The target was the ribonuclease P protein component.

Target sequence: MISRISTQAGFARFRGVSTLRHGAFTLRAVPDAAVSTVHLAIATPKRSGSAVARNRVRRQVRAAMRERAHRLPSGWYLVSLQGTAVDIDWGQLGISIDALVDQVGVRLGSARQAASSHVSGTSR

Starting minibinder: SHMSIREVLEFLKSFGFVFESVPMEDAHAAIRAGIKDLSINDDEEFQELGRFLQSEFEIAIARERAQ

The two are predicted to dock like this:
Amino acid sequence: MISRISTQAGFARFRGVSTLRHGAFTLRAVPDAAVSTVHLAIATPKRSGSAVARNRVRRQVRAAMRERAHRLPSGWYLVSLQGTAVDIDWGQLGISIDALVDQVGVRLGSARQAASSHVSGTSR
Amino acid sequence: SHMSIREVLEFLKSFGFVFESVPMEDAHAAIRAGIKDLSINDDEEFQELGRFLQSEFEIAIARERAQ
């Protein structure tokens, strides 16, 4: 289940948080055991495209994050579009969101996927 | 407590509504543009944030000018 962020306290949580990047998207992630859901905001500045194009990207990001919410701890998540909305297609968006979600897991020490992908180099 | 001009600017930068490179000397114009972007945003929660930041910005300006 994904909740929206609609309060100052929610938005303030991203101050000073480091940024993950993939493709045209960035993600800031703040795990928080005090909440029971993934709280999501999706920033699409006006310079990134028309209102129609930006709204489409936001809907697609929300859907992609909803599909992957079971892989994320409850907490606060900000996705930001750093490119042009009209250049983003559904396939590229899905790849980027998947990669960002994986990076959250690696960053937080939830390394099951990294361990299962076969460590190359038996150095040894 | 109420936000300073710098805090409003940095908040808008963190969500991508203001470029991170904008210096304090351009803060007022950049904040106005970022808040306008929020207020006409087709996502209602950003419209609410825009109204909140507009109020904080006006208070911060009044405080700065009273000093």
């Amino acid at each position: 289940m994904i909740s929206r962020i609609s309060t100052q306290a929610g938005f303030a949580r991203f101050r000073g948080v480091s940024t993950l990047r993939h493709g045209a998207f960035t993600l800031r992630a703040v795990p928080d055991a005090a909440v029971s859901t993934v709280h999501l905001a999706i920033a699409t500045p006006k310079r990134s495209g028309s209102a129609v194009a930006r709204n489409r990207v936001r809907r697609q990001v929300r859907a992609a994050m909803r599909e992957r919410a079971h892989r994320l701890p409850s907490g606060w998540y900000l996705v930001s579009l750093q490119g042009t909305a009209v250049d983003i297609d559904w396939g590229q968006l899905g790849i980027s969101i998947d990669a960002l979600v994986d990076q959250v897991g690696v960053r937080l020490g939830s390394a099951r996927q990294a361990a299962s992908s076969h460590v190359s180099g038996t150095s040894r | 407590s109420h936000m300073s001009i710098r805090e409003v600017l940095e908040f808008l930068k963190s969500f991508g509504f203001v470029f991170e490179s904008v210096p304090m000397e351009d803060a007022h114009a950049a904040i106005r543009a970022g808040i306008k972007d929020l207020s006409i945003n087709d996502d209602e929660e950003f419209q609410e944030l825009g109204r909140f930041l507009q109020s904080e910005f006006e208070i911060a300006i009044a405080r700065e000018r009273a000093q």

All structures and binding effects here were computed, not measured.

Trial 1 made N41G, at a binder loop residue that grazed target T44 and R54. Once it was in the sequence, predicted affinity was about unchanged, and the start remained the working design. Glycine made no lasting contact, while binder S1 gained a backbone hydrogen bond to target R15. The asparagine had probably contributed little.

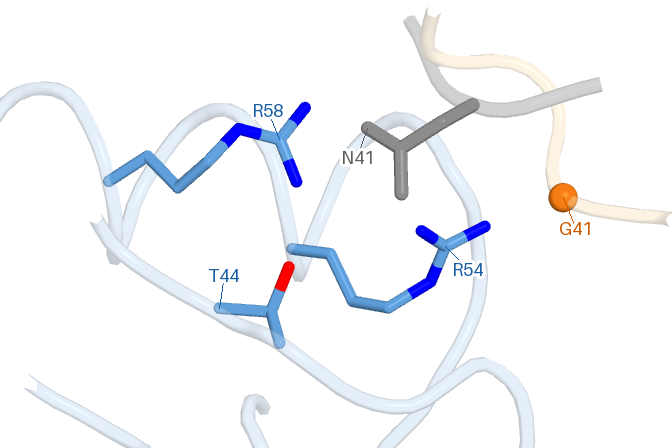
N41G near target T44, R54 and R58, with the old side chain gray, the new one orange and target residues blue. In every panel, a dashed line is a polar contact in that particular model; only those that persist from model to model count as bonds in the text.

Trial 2 made M3R, where a loop methionine brushed target R15. The mutant's predicted binding was diminished, and it was dropped. No reliable pose emerged, though repulsion between the two arginines was a plausible cause.

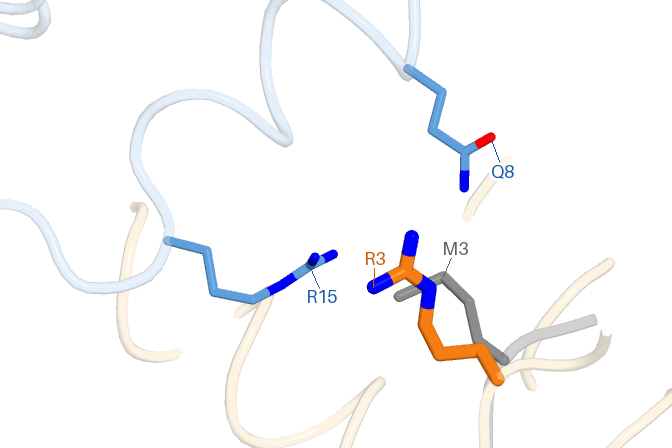
M3R laid onto the earlier pose, with target Q8 and R15.

In trial 3, S14G+F19K replaced a helix 1 serine that grazed target R28 and a loop phenylalanine resting against target R47. With both on the binder, modelled binding was roughly flat, so neither was kept. K19 lost its contact, while G14 made backbone hydrogen bonds to target T26 and Q82, perhaps compensating for the missing serine side chain.

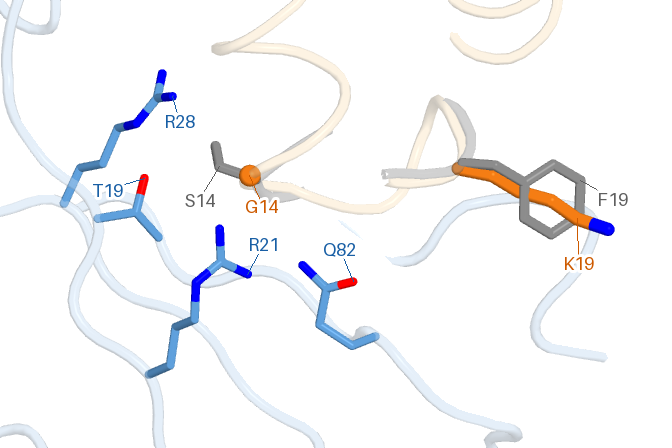
S14G+F19K, the old binder laid onto the new pose, with target T19, R21, R28 and Q82.

Trial 4 made F19K alone, again removing the ring beside target R47. Next to the working design, this variant was predicted to bind about equally well and was set aside. Lysine found no steady partner, suggesting that the ring's contact was dispensable here.

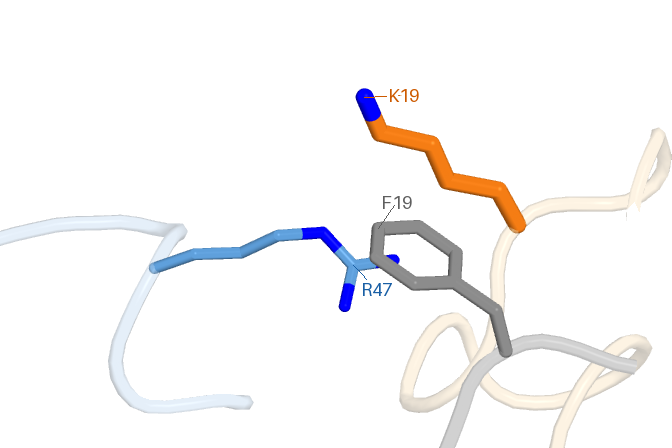
F19K beside target R47.

Trial 5 made E48G+F52Y in helix 3, where E48 brushed target S6 and F52 lay against target Q8. The change seemed to help predicted binding and gave the new working design. Y52 covered target Q8, F11 and A12, G48 made only glancing contacts, and binder S1 and E7 engaged target R15. Broader coverage of the target helix probably helped, though this trial could not separate the substitutions.

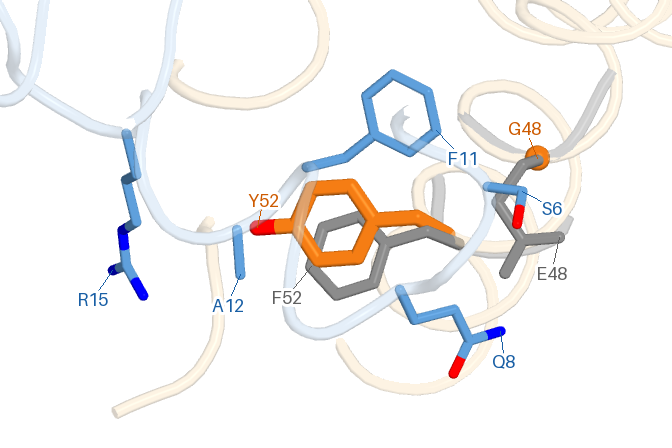
E48G+F52Y, the old binder laid onto the new pose, with target S6, Q8, F11, A12 and R15.

Trial 6 made F46Y+R51A in helix 3. F46 had rested on target I42 and A43, and R51 had hydrogen-bonded to target S6 and Q8. The pair likely made a looser binder, by prediction, and was dropped. Neither new residue held a contact, the pose shifted, and salt bridges to target R4 and R54 disappeared. A poorly accommodated hydroxyl or the lost arginine could have been responsible.

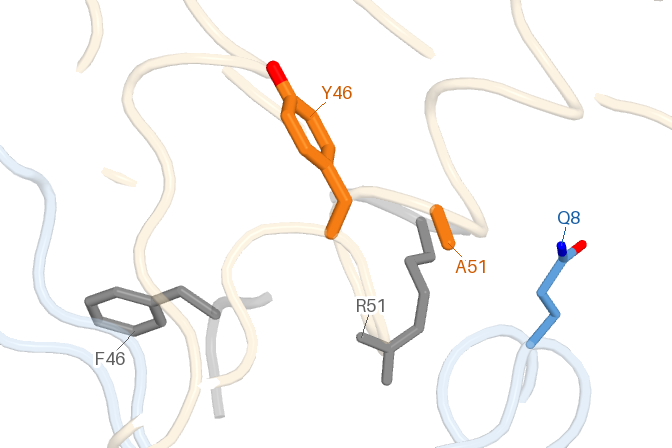
F46Y+R51A, the old binder laid onto the new pose, with target Q8.

In trial 7, S1M+S14D replaced the terminal serine, hydrogen-bonded to target R15, and the helix 1 serine, bonded to target R28 and Q82. Once both were in, expected affinity was lower, so the serines stayed. M1 kept only the backbone bond. D14 formed salt bridges with target R21 and R28, but binder D42 lost its bridge to target R54. The losses apparently outweighed the new charge pairs.

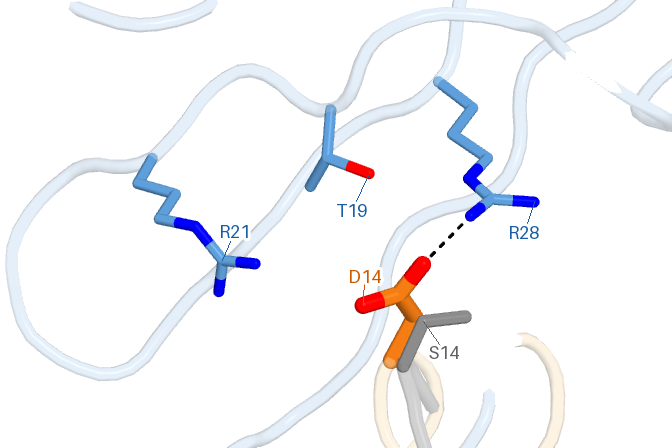
S14D with target T19, R21 and R28.

Trial 8 made I40E in helix 2, where isoleucine scarcely reached target K46. The mutant's computed binding was essentially preserved, and the working design stood. E40 formed a salt bridge with that lysine, perhaps only repaying the cost of taking both charges partly out of water.

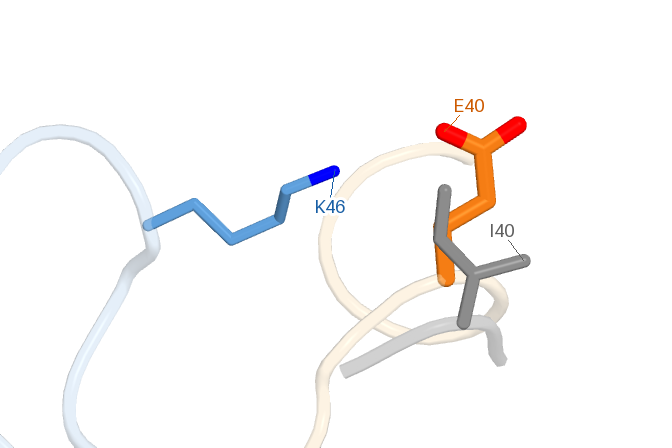
I40E beside target K46.

Trial 9 made D37V+L49F. D37 in helix 2 had lain against target K46, and L49 in helix 3 against target F11. With the pair on the binder, predicted binding was far down, and it was discarded. No dependable pose was obtained, leaving crowding by the ring and loss of a favorable charge as conjectures.

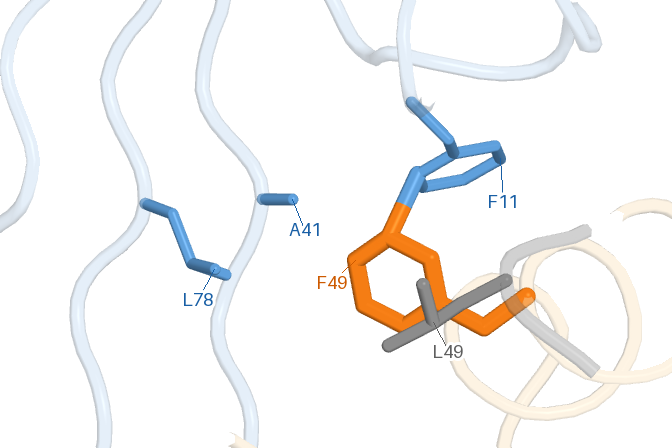
L49F with target F11, A41 and L78.

Trial 10 made F46I, replacing the ring on target strand residues I42 and A43. Next to the working design, this variant was predicted to bind better and took its place. Isoleucine kept both contacts, binder I40 settled against target K46, and binder N41 hydrogen-bonded to the backbone of target T44. A smaller side chain may have let its neighbors approach.

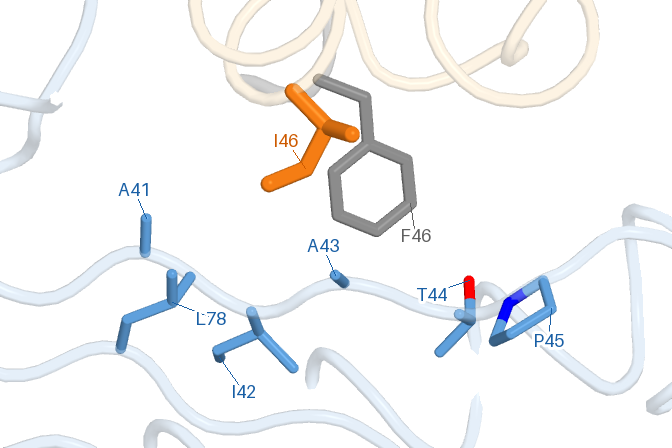
F46I with target A41, I42, A43, T44, P45 and L78.

Trial 11 made S14E+D43G. S14 had hydrogen-bonded to target T26, R28 and Q82, and loop residue D43 had formed a salt bridge with target R58. The change seemed to hurt modelled binding and was not kept. E14 bonded to target T19, R28 and Q82, but G43 hardly reached target R58. The lost bridge was a plausible cost, although either substitution could have contributed.

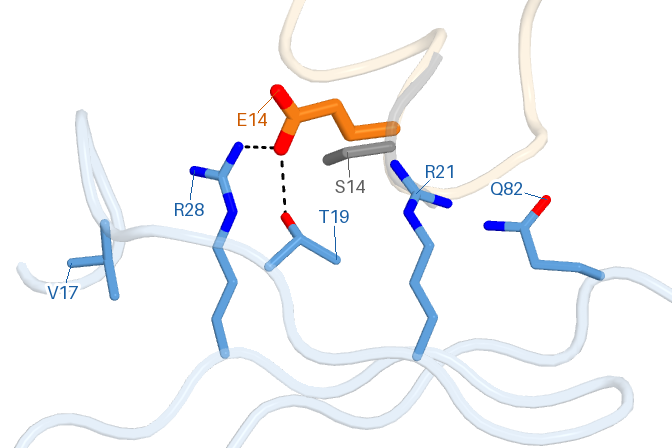
S14E with target T19, R21, R28 and Q82.

In trial 12, Y52D replaced the helix 3 ring spanning target Q8, F11 and A12. It was predicted to make a far looser binder and was rejected. The variant could not be placed reliably, but a short, charged side chain presumably could not cover this largely nonpolar patch.

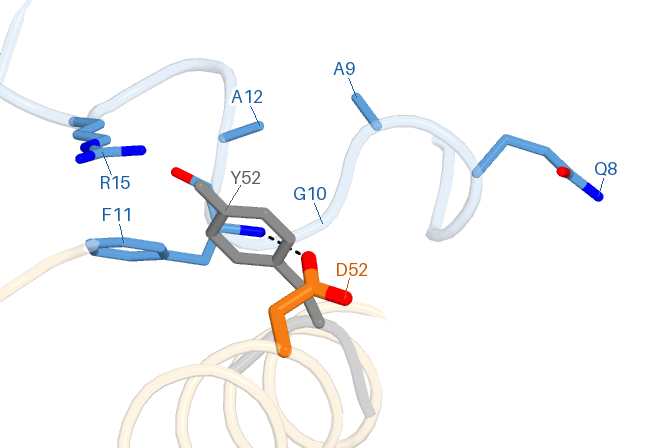
Y52D with target Q8, F11, A12 and R15.

Trial 13 made E45D in helix 3. The glutamate had bridged to target R4 and R62, touched target A41 and hydrogen-bonded to the backbone of target I5. Once aspartate was in, predicted affinity was higher, and the substitution was carried forward. D45 lay against target R4 and I5 and kept the R4 bridge. The shorter acid may have fitted more easily, but the contacts did not explain the gain.

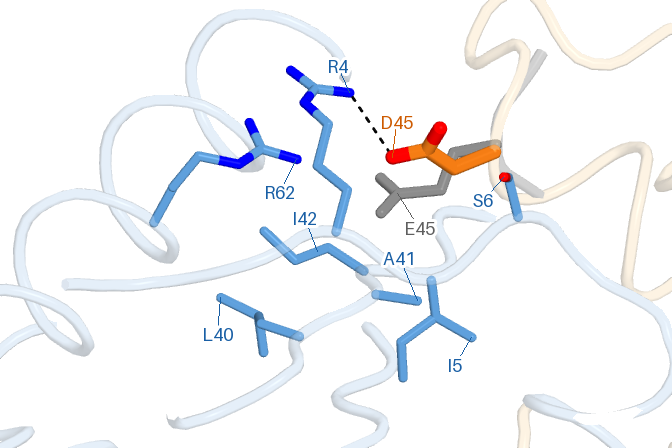
E45D with target R4, I5, A41 and R62.

Trial 14 made Y52F, removing the hydroxyl from the ring on target Q8, F11 and A12. The mutant's computed binding was diminished, so tyrosine stayed. F52 kept those contacts and reached target R15, which gained binder E56 as a partner but lost binder H2 and E7. The hydroxyl may therefore have favored a better arrangement around that arginine.

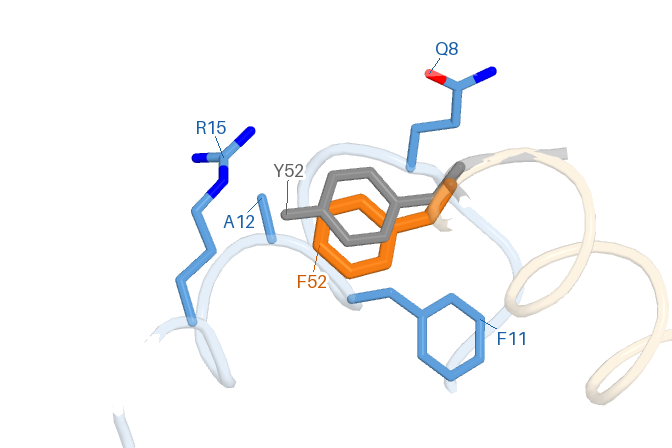
Y52F with target Q8, F11, A12 and R15.

Trial 15 made S14G alone, at the serine bonded to target T26, R28 and Q82. With it on the binder, expected binding was far down, and serine was retained. G14 made only a backbone bond to target R28, and binder F15 and R51 lost packing against target S80 and Q8, respectively. Glycine had been tolerated alongside F19K in trial 3, so its cost probably depended on the surrounding sequence and pose.

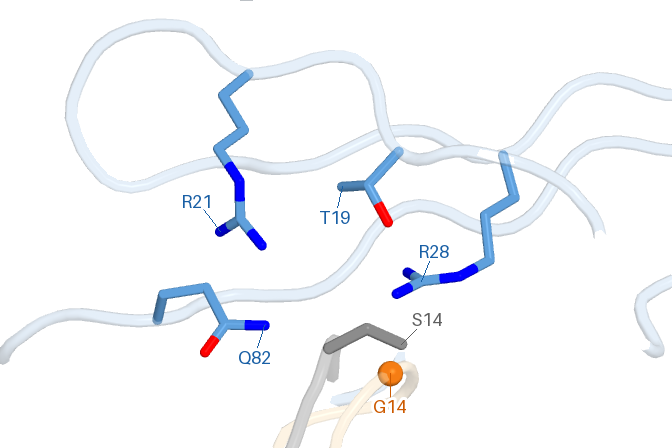
S14G with target T19, R21, R28 and Q82.

In trial 16, H2E+F19D changed two loop residues, one with a backbone bond to target R15 and the other resting on target R47. Next to the working design, the variant was predicted to bind far worse and was dropped. E2 kept its bond, but D19 had no stable contact, and binder S1 lost its backbone bond to target R15. Since F19K had been tolerated, the added acids seemed likelier causes than loss of the ring alone.

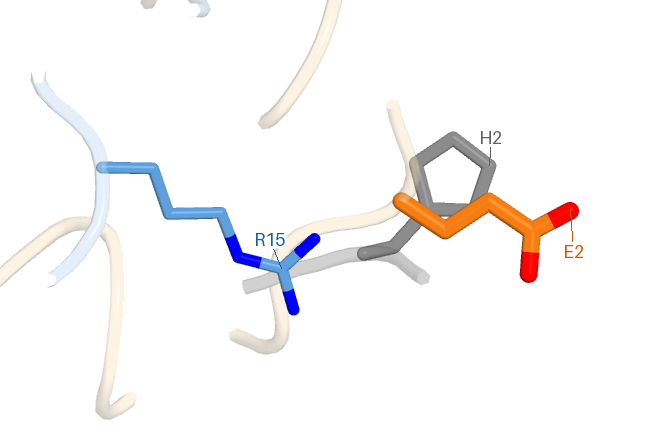
H2E beside target R15.

Trial 17 made I40E+I46S. I40 had grazed target K46, while I46 had packed against target F11, I42 and A43. The pair likely made a tighter binder, by prediction, and entered the working design. E40 bridged to target K46, and S46 only skimmed the strand. Binder N41 and D45 gained hydrogen bonds to target R54 and I42, respectively, although other contacts, including binder D42's bridge, were lost. The small serine may have allowed a favorable resettling, but it was never tried alone, and I40E had been neutral only in an earlier background.

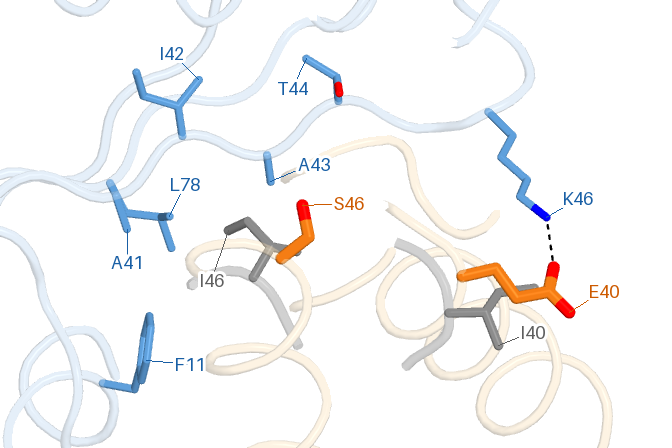
I40E+I46S with target F11, I42, A43, T44 and K46.

Trial 18 made G16Y, at a loop glycine with a backbone hydrogen bond to target R47. It was predicted to make a far looser binder and was discarded. Y16 lay against target G83 instead, and binder F15 left target R28, L78 and S80 for A43 and P45. The bulky ring probably reshaped the loop and displaced its neighbor.

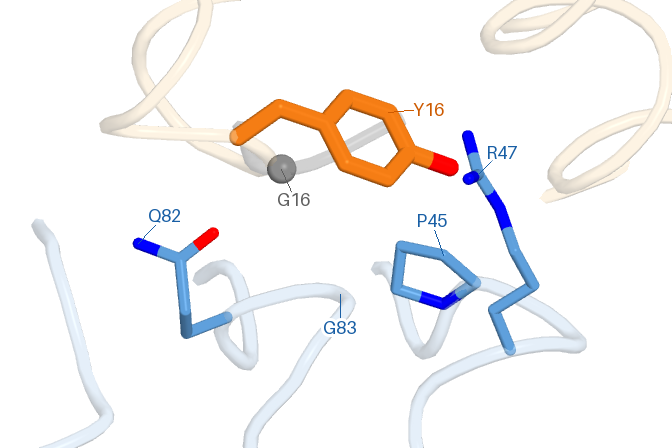
G16Y with target P45, R47, Q82 and G83.

The best design of the series carried I40E+E45D+F46S+E48G+F52Y and was predicted to bind far better than the start, with a confidently modelled interface.

Final sequence: SHMSIREVLEFLKSFGFVFESVPMEDAHAAIRAGIKDLSENDDEDSQGLGRYLQSEFEIAIARERAQ

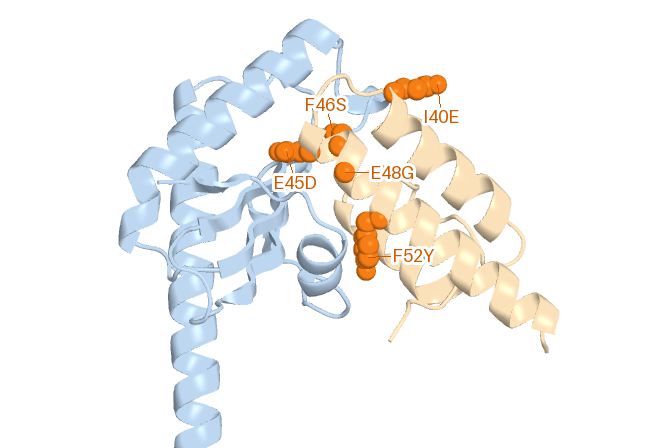
The final complex, with the target pale blue, the binder pale orange and side chains that differ from the start as orange spheres.

Overall, the predictions favored well-placed acids against this basic target: binder E7 at target R15, D37 and E40 at target K46, D43 at target R58, and the short D45 at target R4 and R62. Nonpolar packing came from binder F11, F15 and L49 around target L78, binder F17 along target A43 to P45, and binder Y52 on target Q8, F11 and A12, where tyrosine outranked phenylalanine. They also favored a hydrogen-bonding serine at binder position 14, glycine at 16, and something smaller than phenylalanine at 46.

They disfavored arginine at binder position 3, a bulky ring at 16, aspartate at 52, and the pairs D37V+L49F and F46Y+R51A. Negative charge alone was not enough: variants with acids at 2, 14 or 19, always tried in pairs of substitutions, were all predicted to bind worse.